# Shaping a nanobody against a helical face of a DUF721 protein

An acidic glutamate sits among leucines, a valine and a tyrosine on the helical surface of this target, a DUF721 domain-containing protein from a Flavobacteriales bacterium. The binder was a 124-residue nanobody, and a script chose its substitutions. All structures and binding outcomes here came from computation, with nothing measured at the bench.

Target sequence: MKKNNLNSINKIIKKIVSNPKLSIRLEELDAIEIWYNLIGDNLKKYILDSRVSEGVLYVKVKSATVKNELFYRKEMLIDKINSELKKQLIQDINIK

Starting nanobody: QVQLVESVGGLVQPGDSLRLSCAASGPTLPIYVMAWFRQVPGKEREFVSHITWDDDTGYADSVEGRFTISRDSAKRTVYLQMNTLAPEDTAAYYCAADVLGFRGTWDSDFYASWGQGTLVTVSS

Folding the sequences together gives this model.
Amino acid sequence: MKKNNLNSINKIIKKIVSNPKLSIRLEELDAIEIWYNLIGDNLKKYILDSRVSEGVLYVKVKSATVKNELFYRKEMLIDKINSELKKQLIQDINIK
Amino acid sequence: QVQLVESVGGLVQPGDSLRLSCAASGPTLPIYVMAWFRQVPGKEREFVSHITWDDDTGYADSVEGRFTISRDSAKRTVYLQMNTLAPEDTAAYYCAADVLGFRGTWDSDFYASWGQGTLVTVSS
């Protein structure tokens, strides 16, 4: 049985929209936004970089005091980020 | 974020007392620390007092013995009782909340949520 051209185009569009790589990247960006909202504006000045890769939130911090405070709160931060995402995306936070 | 609303401050005489309140609203997430800070124009924000979720309290040296922090968990409200007020207590008073449980409770950098502040003036 042949599929018509419209049906084939719809399948291609659904594959593009359902791209797992794009969906994961959007969730990673949401996680970063939630992360910044959780720590608040006053701490942002100490954060040099935040990125997510393979379930790990990588954070570069320019203050030893802030680094230590965040380190001891990693599990709580992970739980709060994932709860707001409604998905277990973040498995660990790497603080350098 | 948790939203914080301070009570109206006031104009009082030296030696008077005043009680401030701060009510938290928004997400029902636990608040680990609530604190009061104050700021005189042209100076940096100064720690006044904090109270933790388990009722541990701390005070700046300048107010210890005169100020008392307390909370009502049922109302999600913190109070600052200010006794024996002096002109040096004149400031804008800010309520702050920490939902992450940072240990640096005296450092304003570790509070993500803030009220808009209320003016307390101690004159003459």

Numbering runs sequentially along each chain, with no antibody scheme. At the start, CDR3 made most of the contacts. Binder F102 and F110 lay against target L43, E69 and their hydrophobic neighbors, while binder D109 formed a salt bridge with target K45. Each mutant was built on the best design so far and compared with it.

## CDR3 along the helix bearing target E69

The P30L, V33A, L100V mutant gained predicted affinity and was carried forward. Neither CDR1 position, 30 or 33, had a steady contact before or after. Binder L100 had reached target I39, L77 and K80, whereas the shorter valine settled against R73 and L77 and kept the backbone hydrogen bond to R73. A compact side chain may fit better there, though the three substitutions cannot be separated.

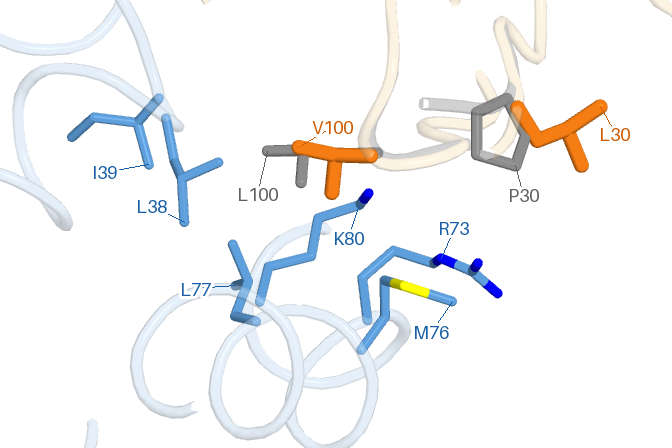
L100V and P30L near target I39, R73, L77 and K80, with old side chains gray, new ones orange and target residues blue. In every panel, a dashed line is a polar contact in that particular model; the text counts only contacts that most of the models share.

Applied to that design, R103T with G104R favored predicted binding, and both were kept. Binder position 103 traded its salt bridge to target E69 for a threonine hydrogen bond, still touching Y72. At 104, glycine had only grazed E69, but arginine lay along target T65 and E69 and donated a backbone hydrogen bond to the glutamate. The pair probably enclosed that carboxylate more fully.

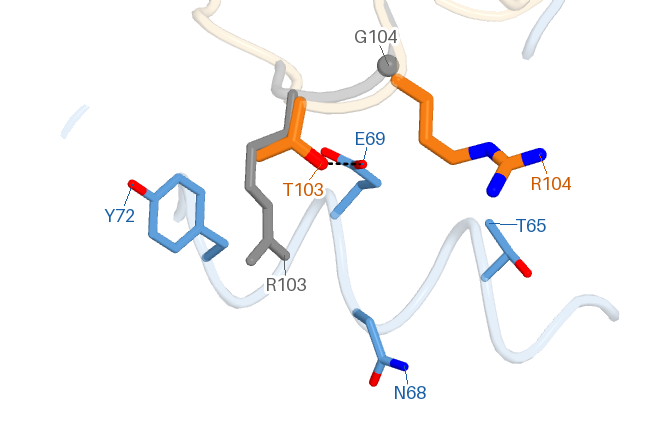
R103T and G104R beside target T65, E69 and Y72.

V100L, R104L and A112S are worth a look, because together they impaired modeled binding. Binder L100 spread over target I39, M76, L77 and K80 but lost its backbone bond to R73, which binder G101 picked up. L104 retained only packing on target E69, and S112 stayed peripheral. Losing polar contact with the glutamate was a plausible cost, and the mutant was dropped.

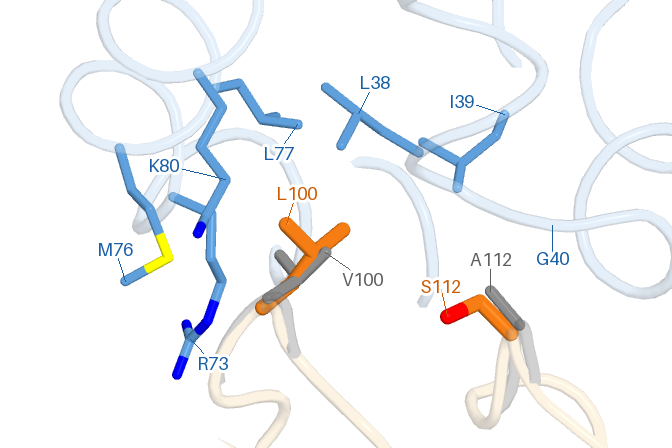
V100L and A112S with target L38, I39, G40, R73 and L77.

Here's the takeaway for Y32D, V100I and F110L: predicted binding deteriorated sharply. No reliable pose emerged, so only the old contacts offer clues. Binder Y32 had hydrogen-bonded to target R73, V100 had rested on R73 and L77, and F110 had covered L43, V66 and E69. Leucine may have been too small to replace that ring.

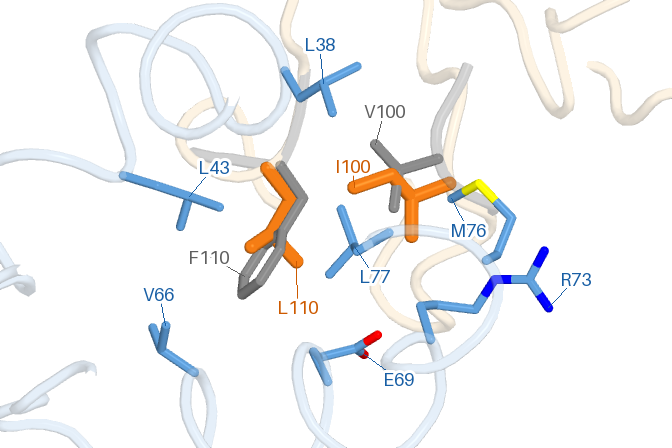
V100I and F110L laid onto the earlier pose, near target L43, V66, E69, R73 and L77.

## The flanks at target K80 and K45

When V99L and D107H were modeled, the complex was destabilized. Binder L99 gained a backbone hydrogen bond to target K80, which valine had barely reached, and binder L30 gained one too. Position 107 made no steady contact either way, while binder R104 stopped packing against target E69. These contacts did not clearly explain the loss, and the pair was not kept.

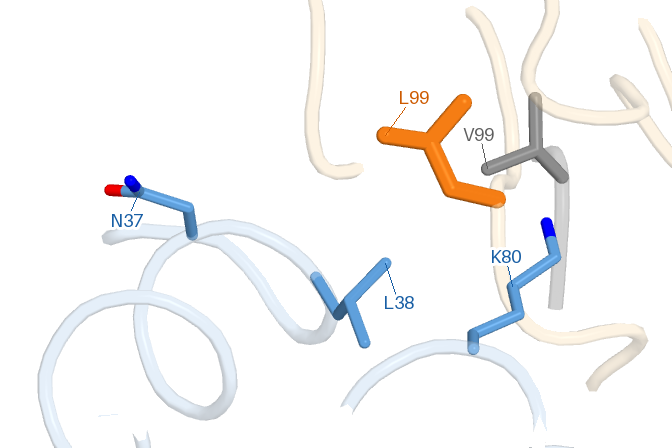
V99L beside target N37, L38 and K80.

The V100W, G101D, S108N mutant lost a great deal of predicted affinity and could not be placed with confidence. Tryptophan demanded far more room than the valine against target R73 and L77, and aspartate added bulk and charge where glycine had skimmed Y72 and R73. Binder S108 had bonded to target N42 through its backbone. Crowding of the loop is one possible explanation.

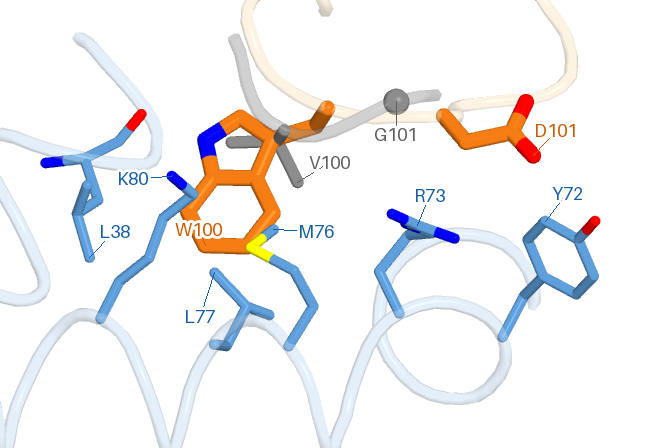
V100W and G101D laid onto the earlier pose, near target Y72, R73, M76 and L77.

On the best design so far, D109Q with F110P strongly disfavored predicted binding, leaving no trustworthy pose. Glutamine lacked the charge that had paired binder D109 with target K45, next to its hydrogen bond with Y46. Proline removed the ring over target L43 and V66 and restricted the backbone. Either could have been enough.

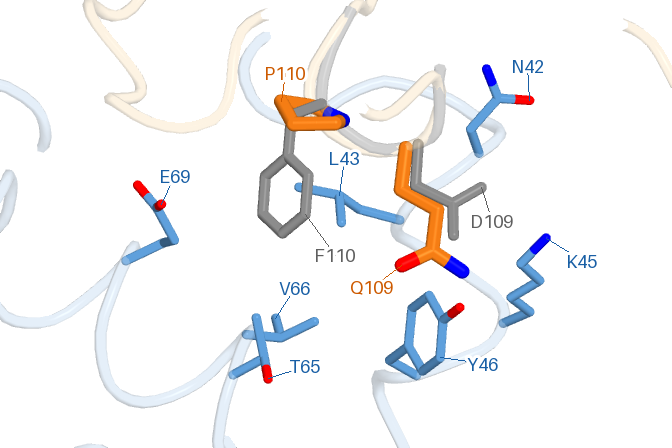
D109Q and F110P laid onto the earlier pose, near target L43, K45, Y46 and V66.

G58N with V99L deserves a look, because it left modeled binding about where it was. Binder position 58, in CDR2, stayed clear of the target. L99 again bonded to target K80 and this time also leaned on L38, but binder Y32 lost its hydrogen bond to target R73. Gains and losses may have canceled, and neither substitution was adopted here.

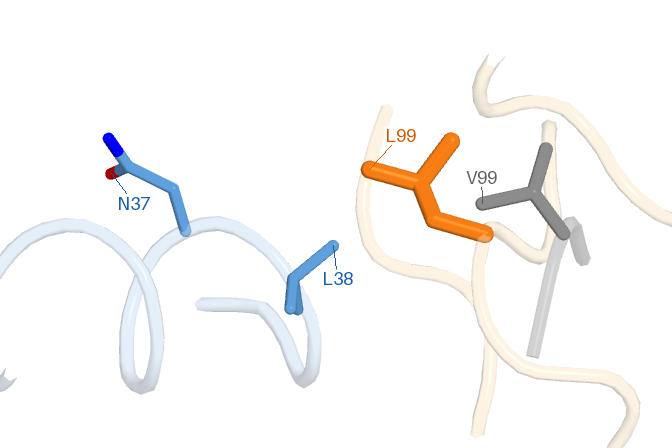
V99L next to target N37 and L38.

## The hydrophobic patch around target L43

The takeaway for F102Y with R104N was that predicted binding deteriorated badly. Binder Y102 kept the phenylalanine's contacts with target L43, E69 and L70 and added R73. N104 hydrogen-bonded to E69 but gave up arginine's packing there and on T65, and binder Y32 again lost its bond to target R73. A hydroxyl in a greasy patch may have been costly, as may the shorter, uncharged side chain at 104.

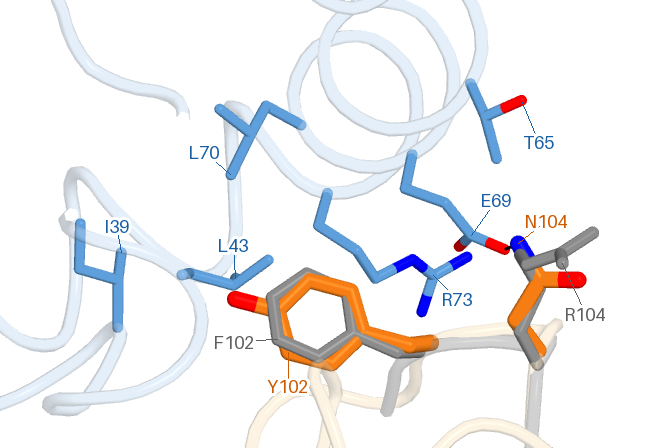
F102Y and R104N among target L43, T65, E69, L70 and R73.

Modeling V100M, G101E and F110H together greatly destabilized the complex, and no convincing pose remained. Methionine lengthened the side chain facing target L77, glutamate replaced a glycine close to the helix, and histidine put a polar ring where phenylalanine had covered target L43 and V66. The blame could not be divided.

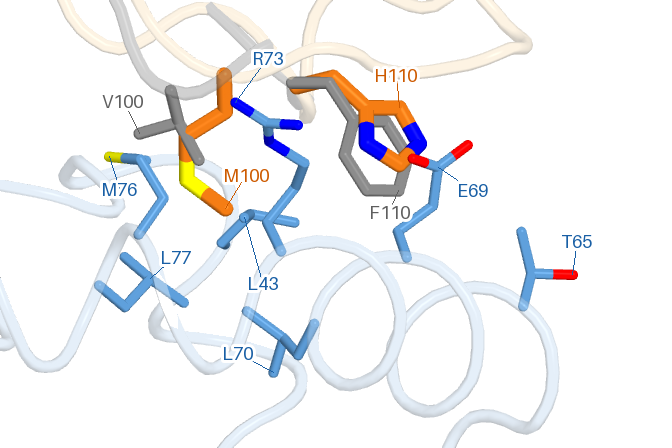
V100M and F110H laid onto the earlier pose, near target L43, E69, R73 and L77.

## CDR1 and CDR3 near target L38

The L29S, M34V, V99L mutant gained predicted affinity and became the best design so far. Binder S29 gave up leucine's glancing contact with target K80, and position 34 remained out of contact. L99 packed against target L38 and bonded to K80 through its backbone, while binder L30 now did both and also reached E84. This apparently outweighed losing V100's backbone bond to target R73 and D109's packing on target Y46. Since V99L had not helped with other partners, the CDR1 changes may have let the two leucines work together.

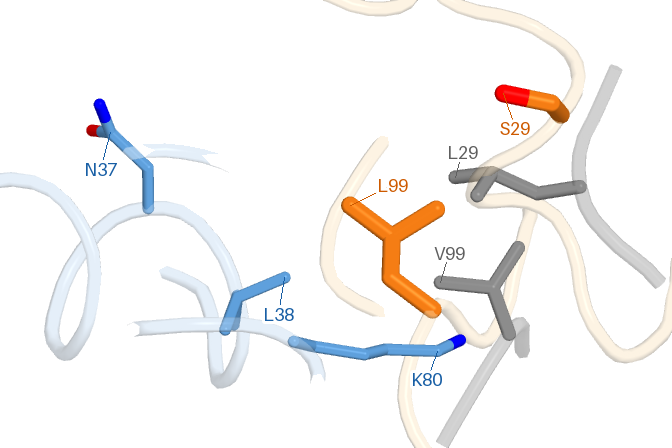
V99L and L29S near target N37, L38 and K80.

Applied to this new design, L99I, T103H and Y111E heavily disfavored predicted binding, with no dependable pose. Isoleucine changed the branching of the side chain on target L38, and histidine replaced the small hydroxyl that had bonded to E69. Binder Y111 had hardly met target N42, so any harm from that substitution may have come through loop shape.

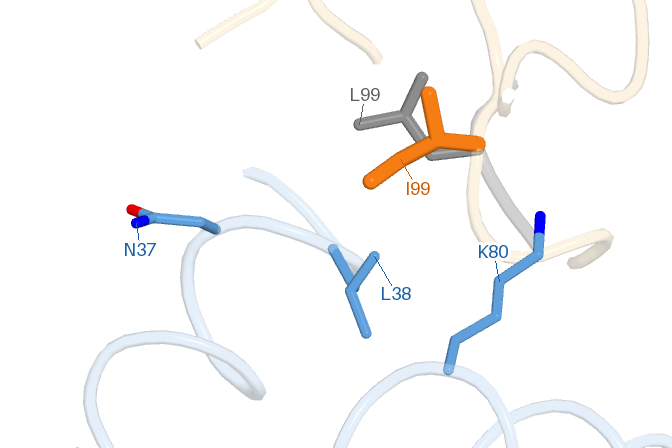
L99I laid onto the earlier pose, beside target N37, L38 and K80.

L99I, G101D and F110Y merit a look, because they severely impaired modeled binding. The nanobody docked differently. Binder D101 hydrogen-bonded around target G40, N42 and L43, away from glycine's former partner R73. Y110 moved from the L43 patch to target M76 and K80, and I99 left L38 to brush E69 and R73. The new hydrogen bonds evidently did not make up for the old arrangement.

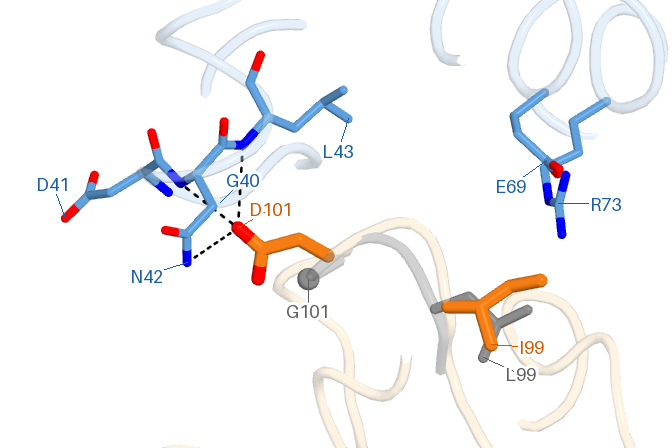
G101D and L99I with the old binder laid onto the new pose, near target G40, N42, L43, E69 and R73.

## The CDR3 side chains surrounding target E69

For F102H, R104L and A112T, the takeaway was a steep fall in predicted binding. The model found no reliable placement. Histidine made the ring facing target L43 and L70 more polar, and leucine removed the positive charge near E69, both plausible costs. Binder A112 had only skirted target N37 through G40.

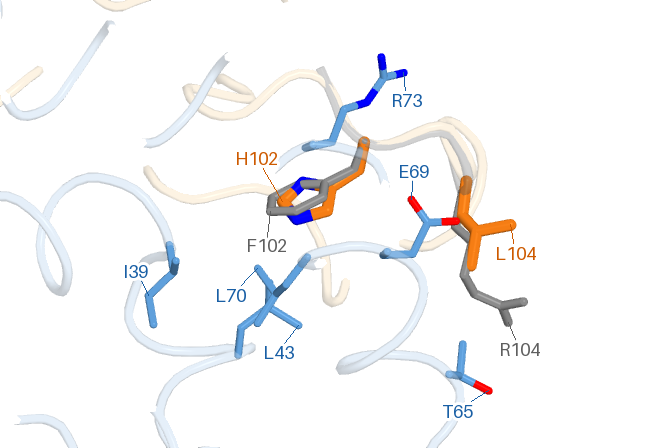
F102H and R104L with target L43, T65, E69 and L70.

When T103N, D109I and Y111S were modeled, the complex was strongly destabilized and its pose was uncertain. Isoleucine could offer neither aspartate's salt bridge to target K45 nor its hydrogen bond to Y46. Asparagine may also have matched threonine poorly between target E69 and Y72, while binder Y111 had little direct contact to lose.

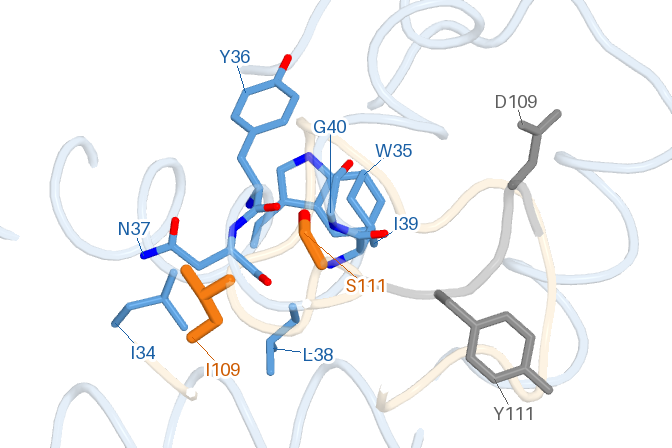
D109I and Y111S laid onto the earlier pose, with target N37, L38, I39 and G40.

The L99D, R104G mutant lost much of its predicted affinity and had no credible pose. Aspartate put a charge where leucine had met target L38, and glycine removed the side chain lying along T65 and E69. In effect, it undid parts of two earlier gains.

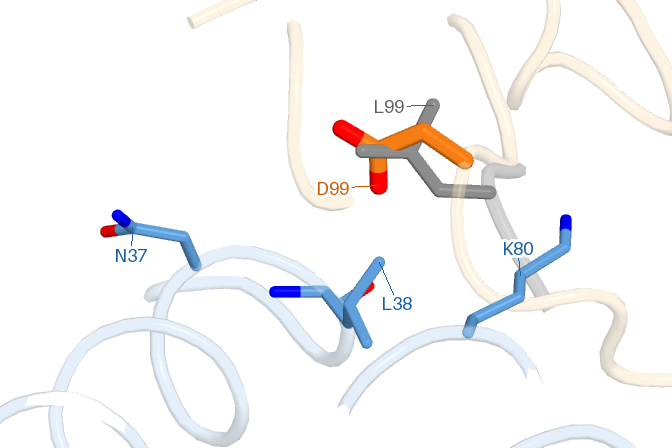
L99D laid onto the earlier pose, beside target N37, L38 and K80.

Added to the best design so far, L99V and F110H markedly disfavored predicted binding, again without a settled pose. Valine shortened the binder's reach toward target L38, but earlier designs had docked with it. That made histidine over target L43 and V66 the likelier culprit, although it was never tested alone.

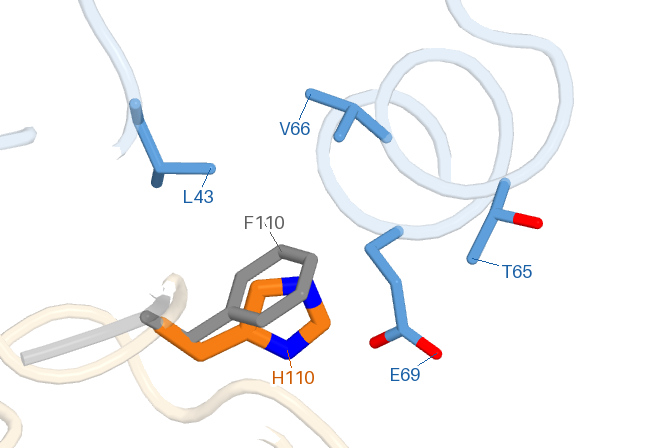
F110H with target L43, T65, V66 and E69.

L30F, F102H and D109V are instructive, because they greatly impaired modeled binding. Binder F30 preserved leucine's contacts with target L38, K80 and E84. H102 hydrogen-bonded to target E69 but no longer touched L43 or L70. V109 packed against target N42, L43 and Y46 without aspartate's polar bonds, and binder S108 lost its bond to N42. Polarity and hydrophobicity each seemed to have landed where the other fitted better.

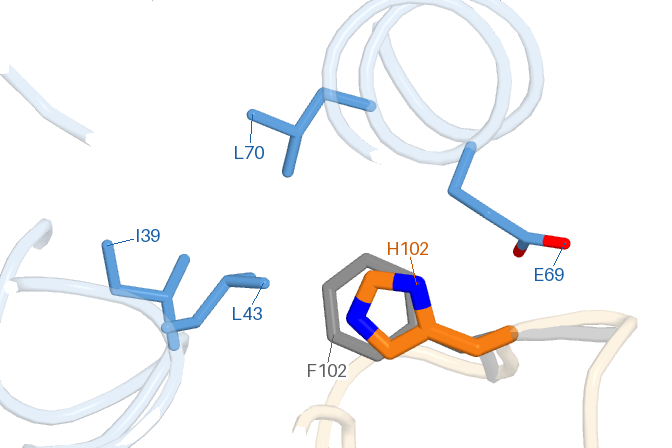
F102H among target I39, L43, E69 and L70.

Here's the takeaway for F102L, S108D and F110Y: predicted binding fell a long way. Binder L102 touched only target E69, having lost L43 and L70, and Y110 kept L43 and E69 but lost V66. D108 retained the backbone bond to target N42. Thinner coverage of the hydrophobic patch was the most apparent cause.

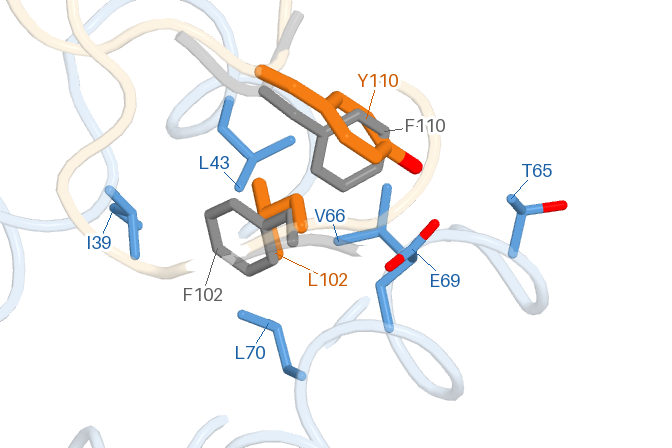
F110Y and F102L among target L43, V66, E69 and L70.

## The whole interface

The best design overall carried L29S, P30L, V33A, M34V, V99L, L100V, R103T and G104R. Its predicted binding was far better than the starting nanobody's, and its interface was modeled with confidence.

Final nanobody: QVQLVESVGGLVQPGDSLRLSCAASGPTSLIYAVAWFRQVPGKEREFVSHITWDDDTGYADSVEGRFTISRDSAKRTVYLQMNTLAPEDTAAYYCAADLVGFTRTWDSDFYASWGQGTLVTVSS

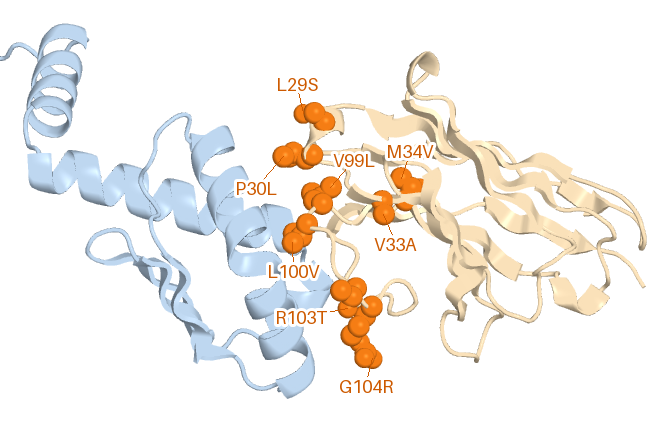
The final complex, with the target pale blue, the binder pale orange and side chains that differ from the start as orange spheres.

Every mutant changed several positions, so the preferences at individual sites are inferences. The predictions favor phenylalanines at binder 102 and 110, covering target L43, L70 and V66 beside E69. Around that glutamate, they favor a small hydrogen-bonding threonine at binder 103 and a long arginine at 104. On one flank, binder D109 supplies an acid for target K45 and Y46. On the other, leucines at binder 30 and 99 meet target L38 while their backbones bond to K80. A compact valine at binder 100 and glycine at 101 suit the stretch along target R73.

The predictions argue against smaller or more polar replacements for either phenylalanine, removing the charge at binder 104 or 109, adding bulk at 100, and putting an acid at 99 or 101. New hydrogen bonds did not rescue mutants that uncovered the target's hydrophobic patch.